Our target is a methyltransferase from Eubacteriales, or possibly one domain of it.

Here is its sequence: MDKVLVEIQVPAINEVYDAFIPVDVQLGQVTELVGRLVEKLSDGNFRFSNTTVLCNAETGNIYDINIVVEELKIKNGSRFILI

The site centres on a loop running from Ala57 to Ile62. Around it, strands contribute Gln9, Cys55, Arg79, Ile81 and Ile83, and other loops add Pro11, Ala12 and Thr51.

We start from this antibody Fv: VH: QVQLVQSGAEVKKPGSSVKVSCKASGYSINQAWMHWVRQAPGQGLEWIGYIIPLKGYTEYNQKFKDKATITADESTNTAYMELSSLRSEDTAVYYCARADEYNTYWGQGTLVTVSS VL: DIQMTQSPSTLSASVGDRVTITCSASSSVYSLHWYQQKPGKAPKLLIYTNSNLQSGVPARFSGSGSGTEFTLTISSLQPDDFATYYCHQPDPLRYTFGQGTKVEVK

Predicted complex (target, then binder):
């Protein structure tokens, strides 16, 4: 399964995480995967919810949950903001 | 074609408040962050803060944390910034701004003048 | 907090001159934008992400640099280029602007 290593910035708790994300799934699934991982790693200081979103780290634009990761031009080291 | 249109100029007395609007067209404000920036007469650009309208989440430059309140209304596709306890040094042009990968879209600016 | 320092603050030039404006960041930034602003107008984006020319901006404008040191160059100044220029660190978590460089007629 193809994966990319990405950086996840979490401003609400002032933390940054590295995560592998699969390229063949929709961003909604990635958002849940990353959100639950960050919740666990932060000992619940970040709480995943149905309003949790991934944003482009350069602009803050919120990604459409129906886009498949492979459709984005991302690579190892690409950066995201989790809110 | 993304466009941001701001409310008109305001003249205010010290101690009062003002609420500036920024109406978006060409996109839903829930798709992006909205920033506010000010420019005092003859001065440079100064970042005030942002809102993520989808979440109602805001962050502020520390300088403006007790001065500015940023809100948004999805139903009218409009962001707002309220300035409280106005003083003469709050006289400035206030801009809303939104970025994508290739551009930053600015409102036309709203002059707020604070004088007795 | 990242500080953005532009040099010079004011520059007197004649039409046809090569104009160079620098922006120094107190620590590394991922990307840097350049804006032009004329009196009474909102800032206009010229260069995005260090060196990319915005659509509709004349080719005499160019940007270069990375890390902490960035340069805006106007290869042959035109009458329309007398304006104030700002560098901008566009991290959506915190916008930071340089103090501006006014390019004025000599």
């Amino acid at each position: 399964m193809d994966k990319v290593l990405v950086e996840i910035q979490v401003p609400a708790i002032n933390e940054v995480y590295d995560a592998f994300i699969p390229v063949d799934v929709q961003l909604g699934q990635v958002t849940e995967l990353v959100g639950r991982l960050v919740e666990k790693l932060s000992d619940g200081n970040f709480r995943f919810s149905n309003t949790t979103v991934l944003c482009n780290a350069e602009t803050g634009n919120i990604y459409d949950i129906n886009i498949v990761v492979e459709e984005l031009k991302i690579k190892n080291g690409s950066r995201f903001i989790l809110i | 074609q993304v466009q941001l249109v701001q409310s008109g100029a305001e003249v205010k007395k010290p101690g009062s408040s003002v609420k500036v609007s920024c109406k978006a067209s060409g996109y839903s404000i829930n798709q992006a962050w909205m920033h506010w920036v000010r420019q005092a007469p003859g001065q440079g650009l100064e970042w005030i803060g942002y809102i993520i309208p989808l979440k109602g989440y805001t962050e502020y430059n520390q300088k403006f944390k007790d001065k500015a309140t940023i809100t948004a209304d999805e139903s009218t596709n409009t962001a707002y910034m309220e300035l409280s306890s106005l003083r003469s040094e709050d006289t400035a042009v206030y801009y809303c701004a939104r970025a994508d990968e290739y551009n930053t879209y600015w409102g036309q600016g709203t002059l707020v003048t604070v004088s007795s | 907090d990242i500080q953005m320092t532009q040099s010079p603050s004011t520059l007197s030039a004649s039409v046809g001159d090569r104009v160079t404006i620098t922006c120094s960041a107190s620590s590394s930034v991922y990307s840097l934008h350049w804006y032009q602003q004329k009196p009474g107008k909102a800032p206009k984006l010229l260069i995005y992400t260090n060196s990319n020319l915005q659509s509709g901006v004349p080719a005499r404008f160019s940007g270069s640099g990375s890390g902490t040191e960035f340069t805006l160059t106007i290869s042959s100044l035109q009458p329309d280029d007398f304006a104030t220029y700002y560098c901008h660190q566009p991290d959506p978590l915190r916008y930071t602007f340089g103090q501006g460089t006014k390019v004025e007629v000599k």

Binder residues carry H: for the heavy chain or L: for the light, and target residues have no prefix. Numbering runs sequentially along each chain rather than by an antibody scheme. Every structure and binding outcome here comes from computation, and none from experiment.

In the starting model, H:Trp33 lies against Cys55, Gly60 and Ile81, while H:Gln31 pairs its backbone with that of Ile62. From the light chain, L:Pro92 rests along the central loop. We compare each variant with the baseline, meaning the best design so far.

## Variant 1: L:Tyr30

We begin in CDR-L1, changing L:tyrosine 30 to histidine. Predicted binding is stronger, and histidine joins the baseline. Both rings lean against Arg79, so the contacts alone don't explain the gain. Perhaps the smaller ring sits more comfortably beside the arginine.

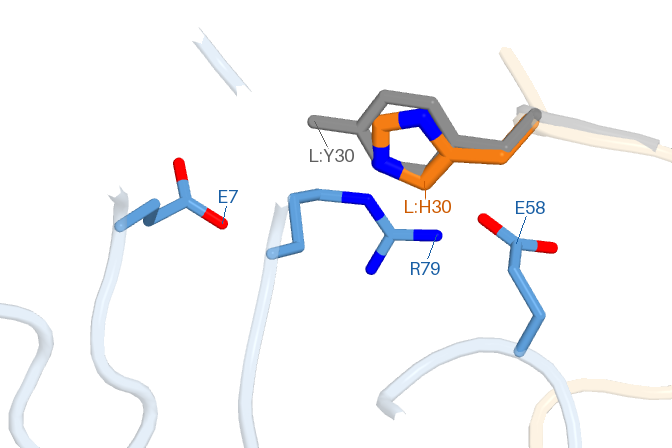
L:tyrosine 30 to histidine, with the old side chain in gray, the new one in orange, and the target's Glu7, Glu58 and Arg79 in blue. Here and below, any dashes link polar atoms that lie close in one sampled model; the discussion ignores those that don't recur across predictions.

## Variant 2: L:Leu93

In CDR-L3, we take L:leucine 93 to isoleucine. This variant is predicted to bind worse, so leucine stays. Either isomer reaches Gln9, Pro11 and Ile81. The variant even adds a salt bridge from L:Asp91 to Arg79 and brings L:Pro92 against Ile81. With no contact lost, we can only infer that branching next to the backbone suits this spot less well.

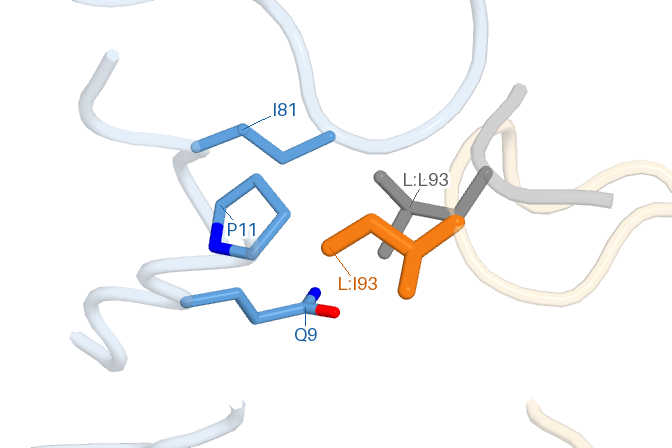
L:leucine 93 to isoleucine, beside Gln9, Pro11 and Ile81.

## Variant 3: H:Asp100

Now to CDR-H3, and H:aspartate 100 to serine. The calculation disfavors it, and we keep aspartate. Both residues only graze Thr59 and Asn61. The substitution removes a negative charge, but the contacts don't reveal why that should matter.

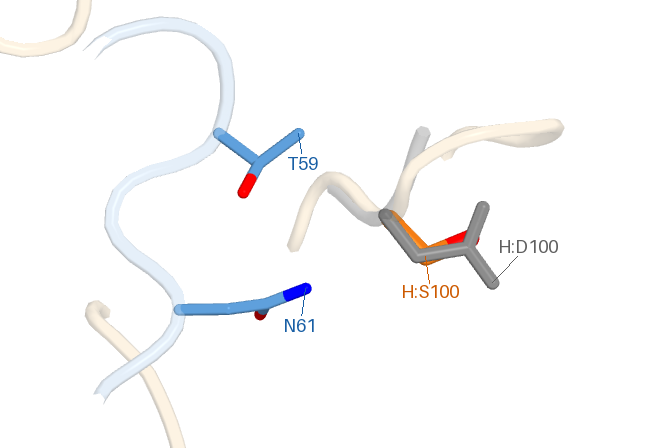
H:aspartate 100 to serine, near Thr59 and Asn61.

## Variant 4: L:Pro90

What about L:proline 90 to histidine, in CDR-L3? It comes out behind in the prediction and is dropped. Proline hardly meets Glu58, whereas histidine hydrogen-bonds to its backbone. L:Asp91 also pairs with Arg79 and L:Pro92 reaches Ile81, but H:Tyr57 comes away from Ile83. That loss, or the loss of proline's rigidity, may outweigh the additions.

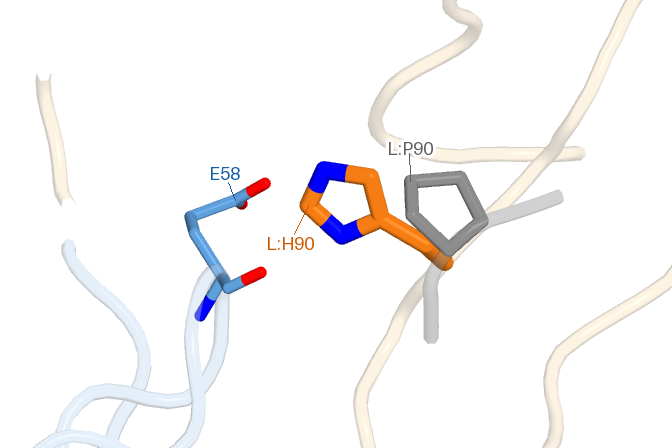
L:proline 90 to histidine, next to Glu58.

## Variant 5: H:Ala32

In CDR-H1, we change H:alanine 32 to leucine. Predicted binding is much weaker, and the baseline stands. Alanine sits just within reach of Gly60 and Asn61. Leucine presses against Asn61, and the hydrogen bond from H:Arg98 to that residue disappears. A likely reading is that a bulky hydrocarbon deprives a polar amide of its partner and offers no replacement.

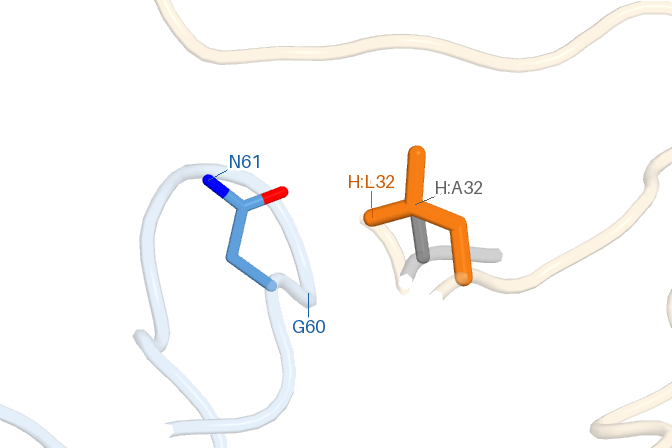
H:alanine 32 to leucine, with Gly60 and Asn61.

## Variant 6: H:Glu101

Next comes a charge reversal in CDR-H3, H:glutamate 101 to arginine. The variant is predicted to bind more weakly, so glutamate remains. Neither side chain does more than brush Thr59. Longer-range electrostatics or loop shape could be involved, but direct contacts give no answer.

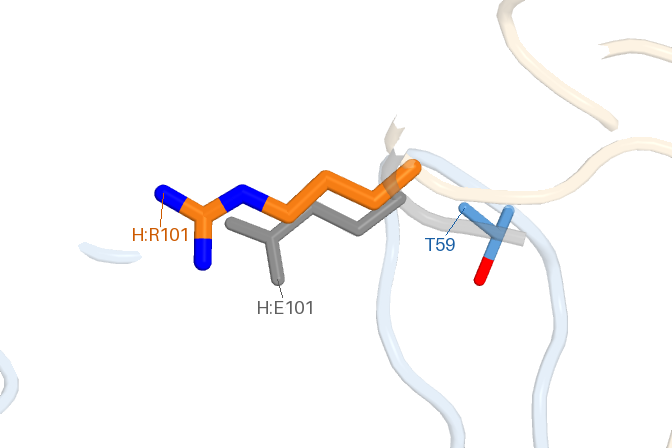
H:glutamate 101 to arginine, near Thr59.

## Variant 7: H:Ala32

We return to CDR-H1 with H:alanine 32 to threonine. This one is predicted to bind more tightly and becomes the baseline. Where alanine scarcely reaches the target, threonine settles against Asn61 and hydrogen-bonds to both its backbone and its side chain. Recall that leucine also touches Asn61. The comparison suggests that this spot rewards a compact residue able to satisfy the asparagine's polar groups.

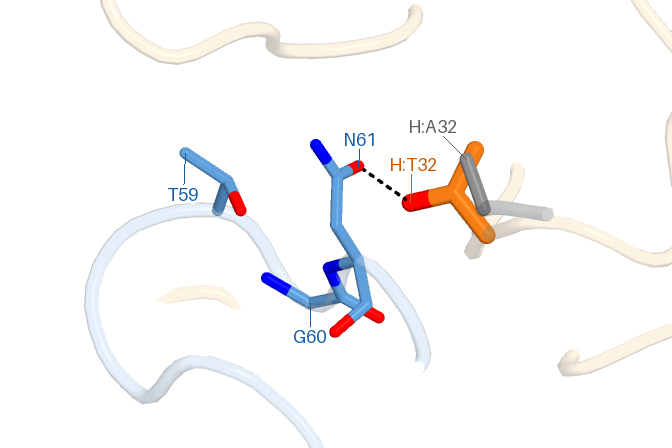
H:alanine 32 to threonine, alongside Thr59, Gly60 and Asn61.

## Variant 8: H:Ala99

Here we take H:alanine 99 to glycine, in CDR-H3. It is disfavored by the calculation, so alanine stays. Alanine has glancing contact with Thr59 and Asn61, and glycine keeps only that with Asn61. Removing the methyl group may cost some surface contact and loosen the backbone.

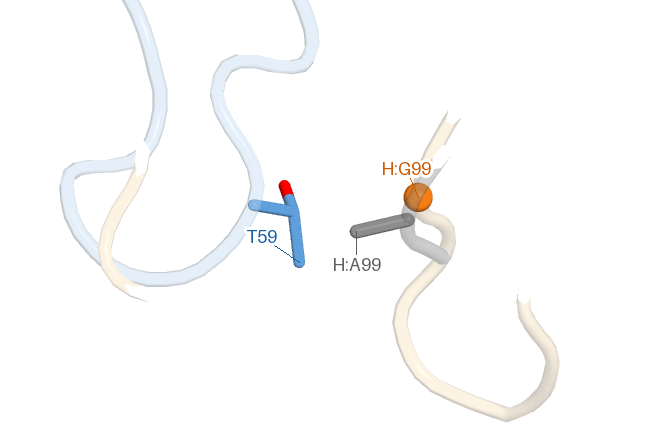
H:alanine 99 to glycine, near Thr59.

## Variant 9: L:Pro92

Back in CDR-L3, we change L:proline 92 to aspartate. The variant is predicted to bind far worse, and we set it aside. Proline lies along Ala57, Glu58, Thr59 and Gly60. Aspartate leaves that stretch, instead touching and hydrogen-bonding to Gln9 and forming a salt bridge with Arg79. Meanwhile, L:Leu93 trades Pro11 for Thr59. Apparently the new polar contacts cannot replace the fit of a rigid ring against the target loop.

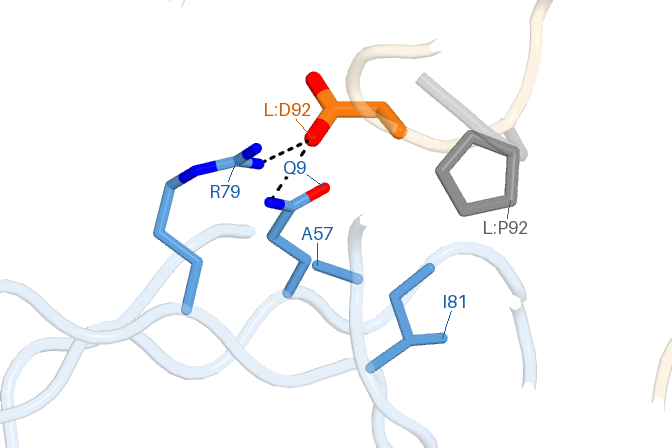
L:proline 92 to aspartate, with the old binder laid onto the new pose, among Gln9, Ala57, Arg79 and Ile81.

## Variant 10: H:Ile52

Turning to CDR-H2, we try H:isoleucine 52 to asparagine. It falls far behind in the prediction and is not kept. Isoleucine makes hydrophobic contact with Ile83, while asparagine merely skims Ile62. H:Trp33 also loses touch with Cys55. A polar amide probably suits this greasy patch poorly, and it may unsettle the tryptophan too.

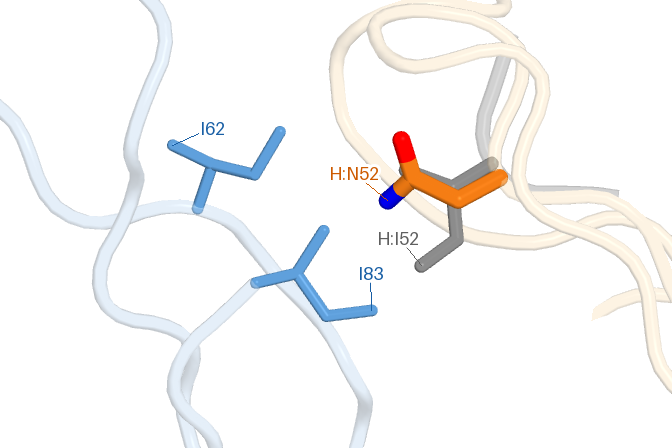
H:isoleucine 52 to asparagine, with Ile62 and Ile83.

## Variant 11: H:Thr32 and H:Trp33

Two substitutions come together here: H:threonine 32 to serine and H:tryptophan 33 to phenylalanine. Predicted binding is much weaker, and neither goes forward. Serine still touches Asn61, but without threonine's hydrogen bonds. Phenylalanine still covers Cys55, Gly60 and Ile81, but it has no ring NH, and the bond to the Gly60 backbone is gone. Lost hydrogen bonding is a plausible cause, though we can't divide the blame between the two.

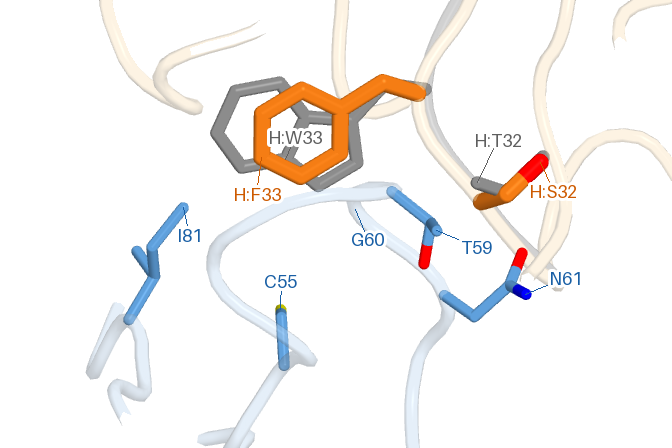
H:threonine 32 to serine and H:tryptophan 33 to phenylalanine, with Cys55, Thr59, Gly60, Asn61 and Ile81.

## Variant 12: H:Ala99

Suppose we change H:alanine 99 to leucine. The calculation strongly disfavors this, and the baseline holds. Alanine sits at the fringe of Thr59 and Asn61, but with leucine the binder cannot be placed reliably, so we have no new contacts to interpret. There may simply be too little room for a larger side chain.

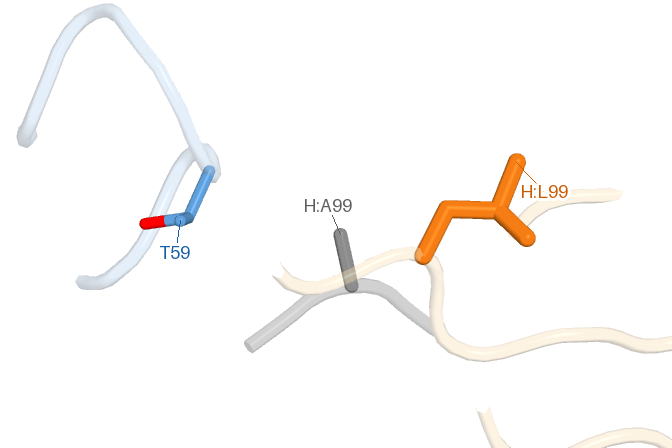
H:alanine 99 to leucine near Thr59, with the variant laid onto the earlier design's pose.

## Variant 13: L:Leu93

Now we take L:leucine 93 to phenylalanine. It is predicted to bind much more weakly, so we retain leucine. The ring keeps Gln9 and Pro11 but loses Ile81, and neighbouring L:Pro92 lifts off Ala57, Glu58 and Thr59. H:Thr32 gains a hydrogen bond to the Thr59 backbone, and the salt bridge from L:Asp91 to Arg79 reappears. Together with the isoleucine result, this suggests that leucine's shape matters beyond its being hydrophobic.

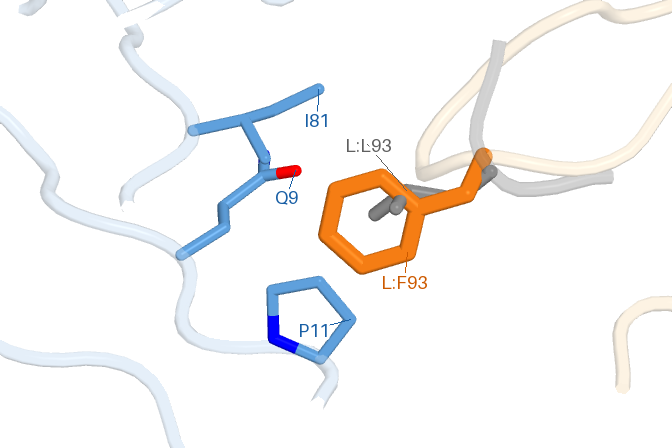
L:leucine 93 to phenylalanine, beside Gln9, Pro11 and Ile81.

## Variant 14: H:Trp33 and L:Pro90

This variant pairs H:tryptophan 33 to glutamine with L:proline 90 to arginine. It comes out far behind in the prediction, and both are discarded. Glutamine touches Gly60 and hydrogen-bonds to the Thr59 backbone, but gives up Cys55, Ile81 and the bond to Gly60. Arginine only grazes Ala57 and Glu58, adding little over proline. L:Pro92 again loses Ala57 through Thr59, although L:Asp91 gains Arg79 and L:Leu93 gains Gly60. Either removing the large ring or disturbing CDR-L3 could be responsible.

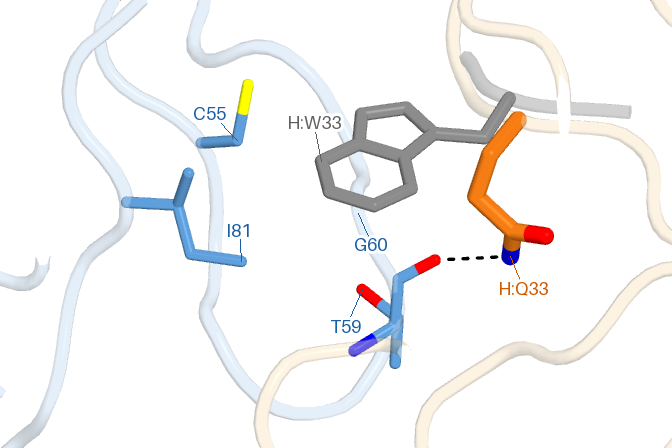
H:tryptophan 33 to glutamine, with Cys55, Thr59, Gly60 and Ile81.

## Variant 15: H:Ile52 and L:Tyr95

Another pair combines H:isoleucine 52 to valine with L:tyrosine 95 to tryptophan. The variant is predicted to bind better, and both enter the baseline. Valine gives up isoleucine's close contact with Ile83, only brushing it and Ile62. In CDR-L3, neither aromatic residue touches the target consistently. The contacts therefore don't explain the gain, and we can't credit either substitution alone.

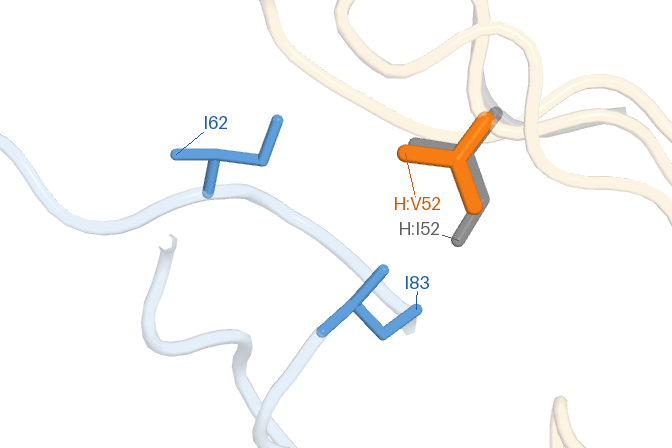
H:isoleucine 52 to valine, with Ile62 and Ile83.

## Variant 16: H:Ala99

On this baseline, we revisit H:alanine 99 to glycine. Predicted binding is about the same, and alanine stays. Alanine now rests against Thr59, while glycine makes only faint contact with Thr59 and Asn61. Since the same substitution is disfavored in variant 8, the methyl group's value seems to depend on its surroundings, in a way these contacts don't explain.

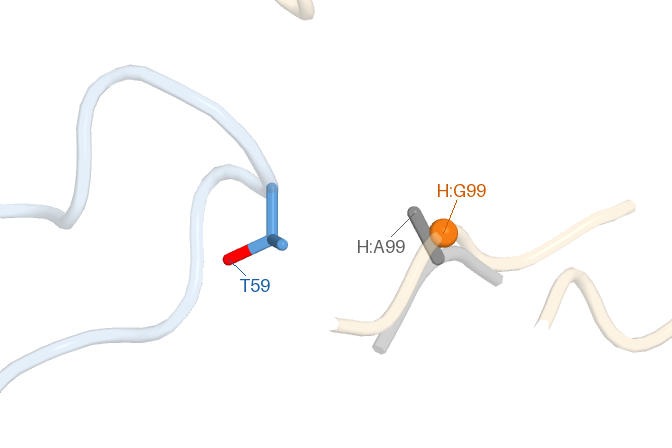
H:alanine 99 to glycine, beside Thr59.

## What the target wants

The best design overall is variant 15, which carries L:His30, H:Thr32, H:Val52 and L:Trp95. It is predicted to bind far better than the start, and its interface is modelled with confidence.

Here is its sequence: VH: QVQLVQSGAEVKKPGSSVKVSCKASGYSINQTWMHWVRQAPGQGLEWIGYIVPLKGYTEYNQKFKDKATITADESTNTAYMELSSLRSEDTAVYYCARADEYNTYWGQGTLVTVSS VL: DIQMTQSPSTLSASVGDRVTITCSASSSVHSLHWYQQKPGKAPKLLIYTNSNLQSGVPARFSGSGSGTEFTLTISSLQPDDFATYYCHQPDPLRWTFGQGTKVEVK

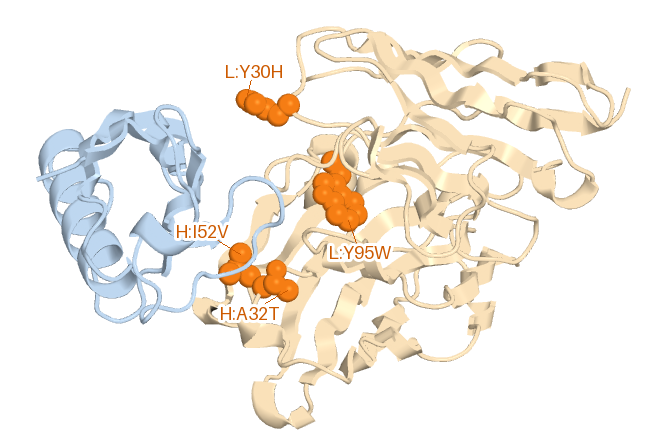
The whole final complex, with the target in pale blue, the binder in pale orange, and side chains that differ from the start as orange spheres.

So what do the predictions favor? First, they favor a close fit to the central loop. That means the rigid ring of L:Pro92 along Ala57 to Gly60, and the small, hydroxyl-bearing H:Thr32 at Asn61. In the final model, H:Asp100 also hydrogen-bonds to Asn61, and H:Gln31 to the Ile62 backbone.

Second, they favor well-shaped cover for the nonpolar surface nearby. H:Trp33 spans Cys55, Ile81 and Ile83 while hydrogen-bonding to Gly60, and L:Leu93 fits against Gln9, Pro11 and Ile81. H:Leu54 covers Ile62, and H:Lys55 and H:Tyr57 meet Ile83 while hydrogen-bonding to Thr51 and Ala12 respectively, though no variant tests these three positions.

Around that core, the calculation prefers L:His30 beside Arg79 and a nonpolar residue at H:52. It also favors a small residue at H:99, proline at L:90, and the original acidic residues at H:100 and H:101.

Finally, the predictions argue against leucine's bulk at H:32 or H:99, and against trading a snug fit for a new charge pair. Every variant here that gains a salt bridge to Arg79 comes out behind in the prediction, so judge a new contact by what happens to the rest of the interface.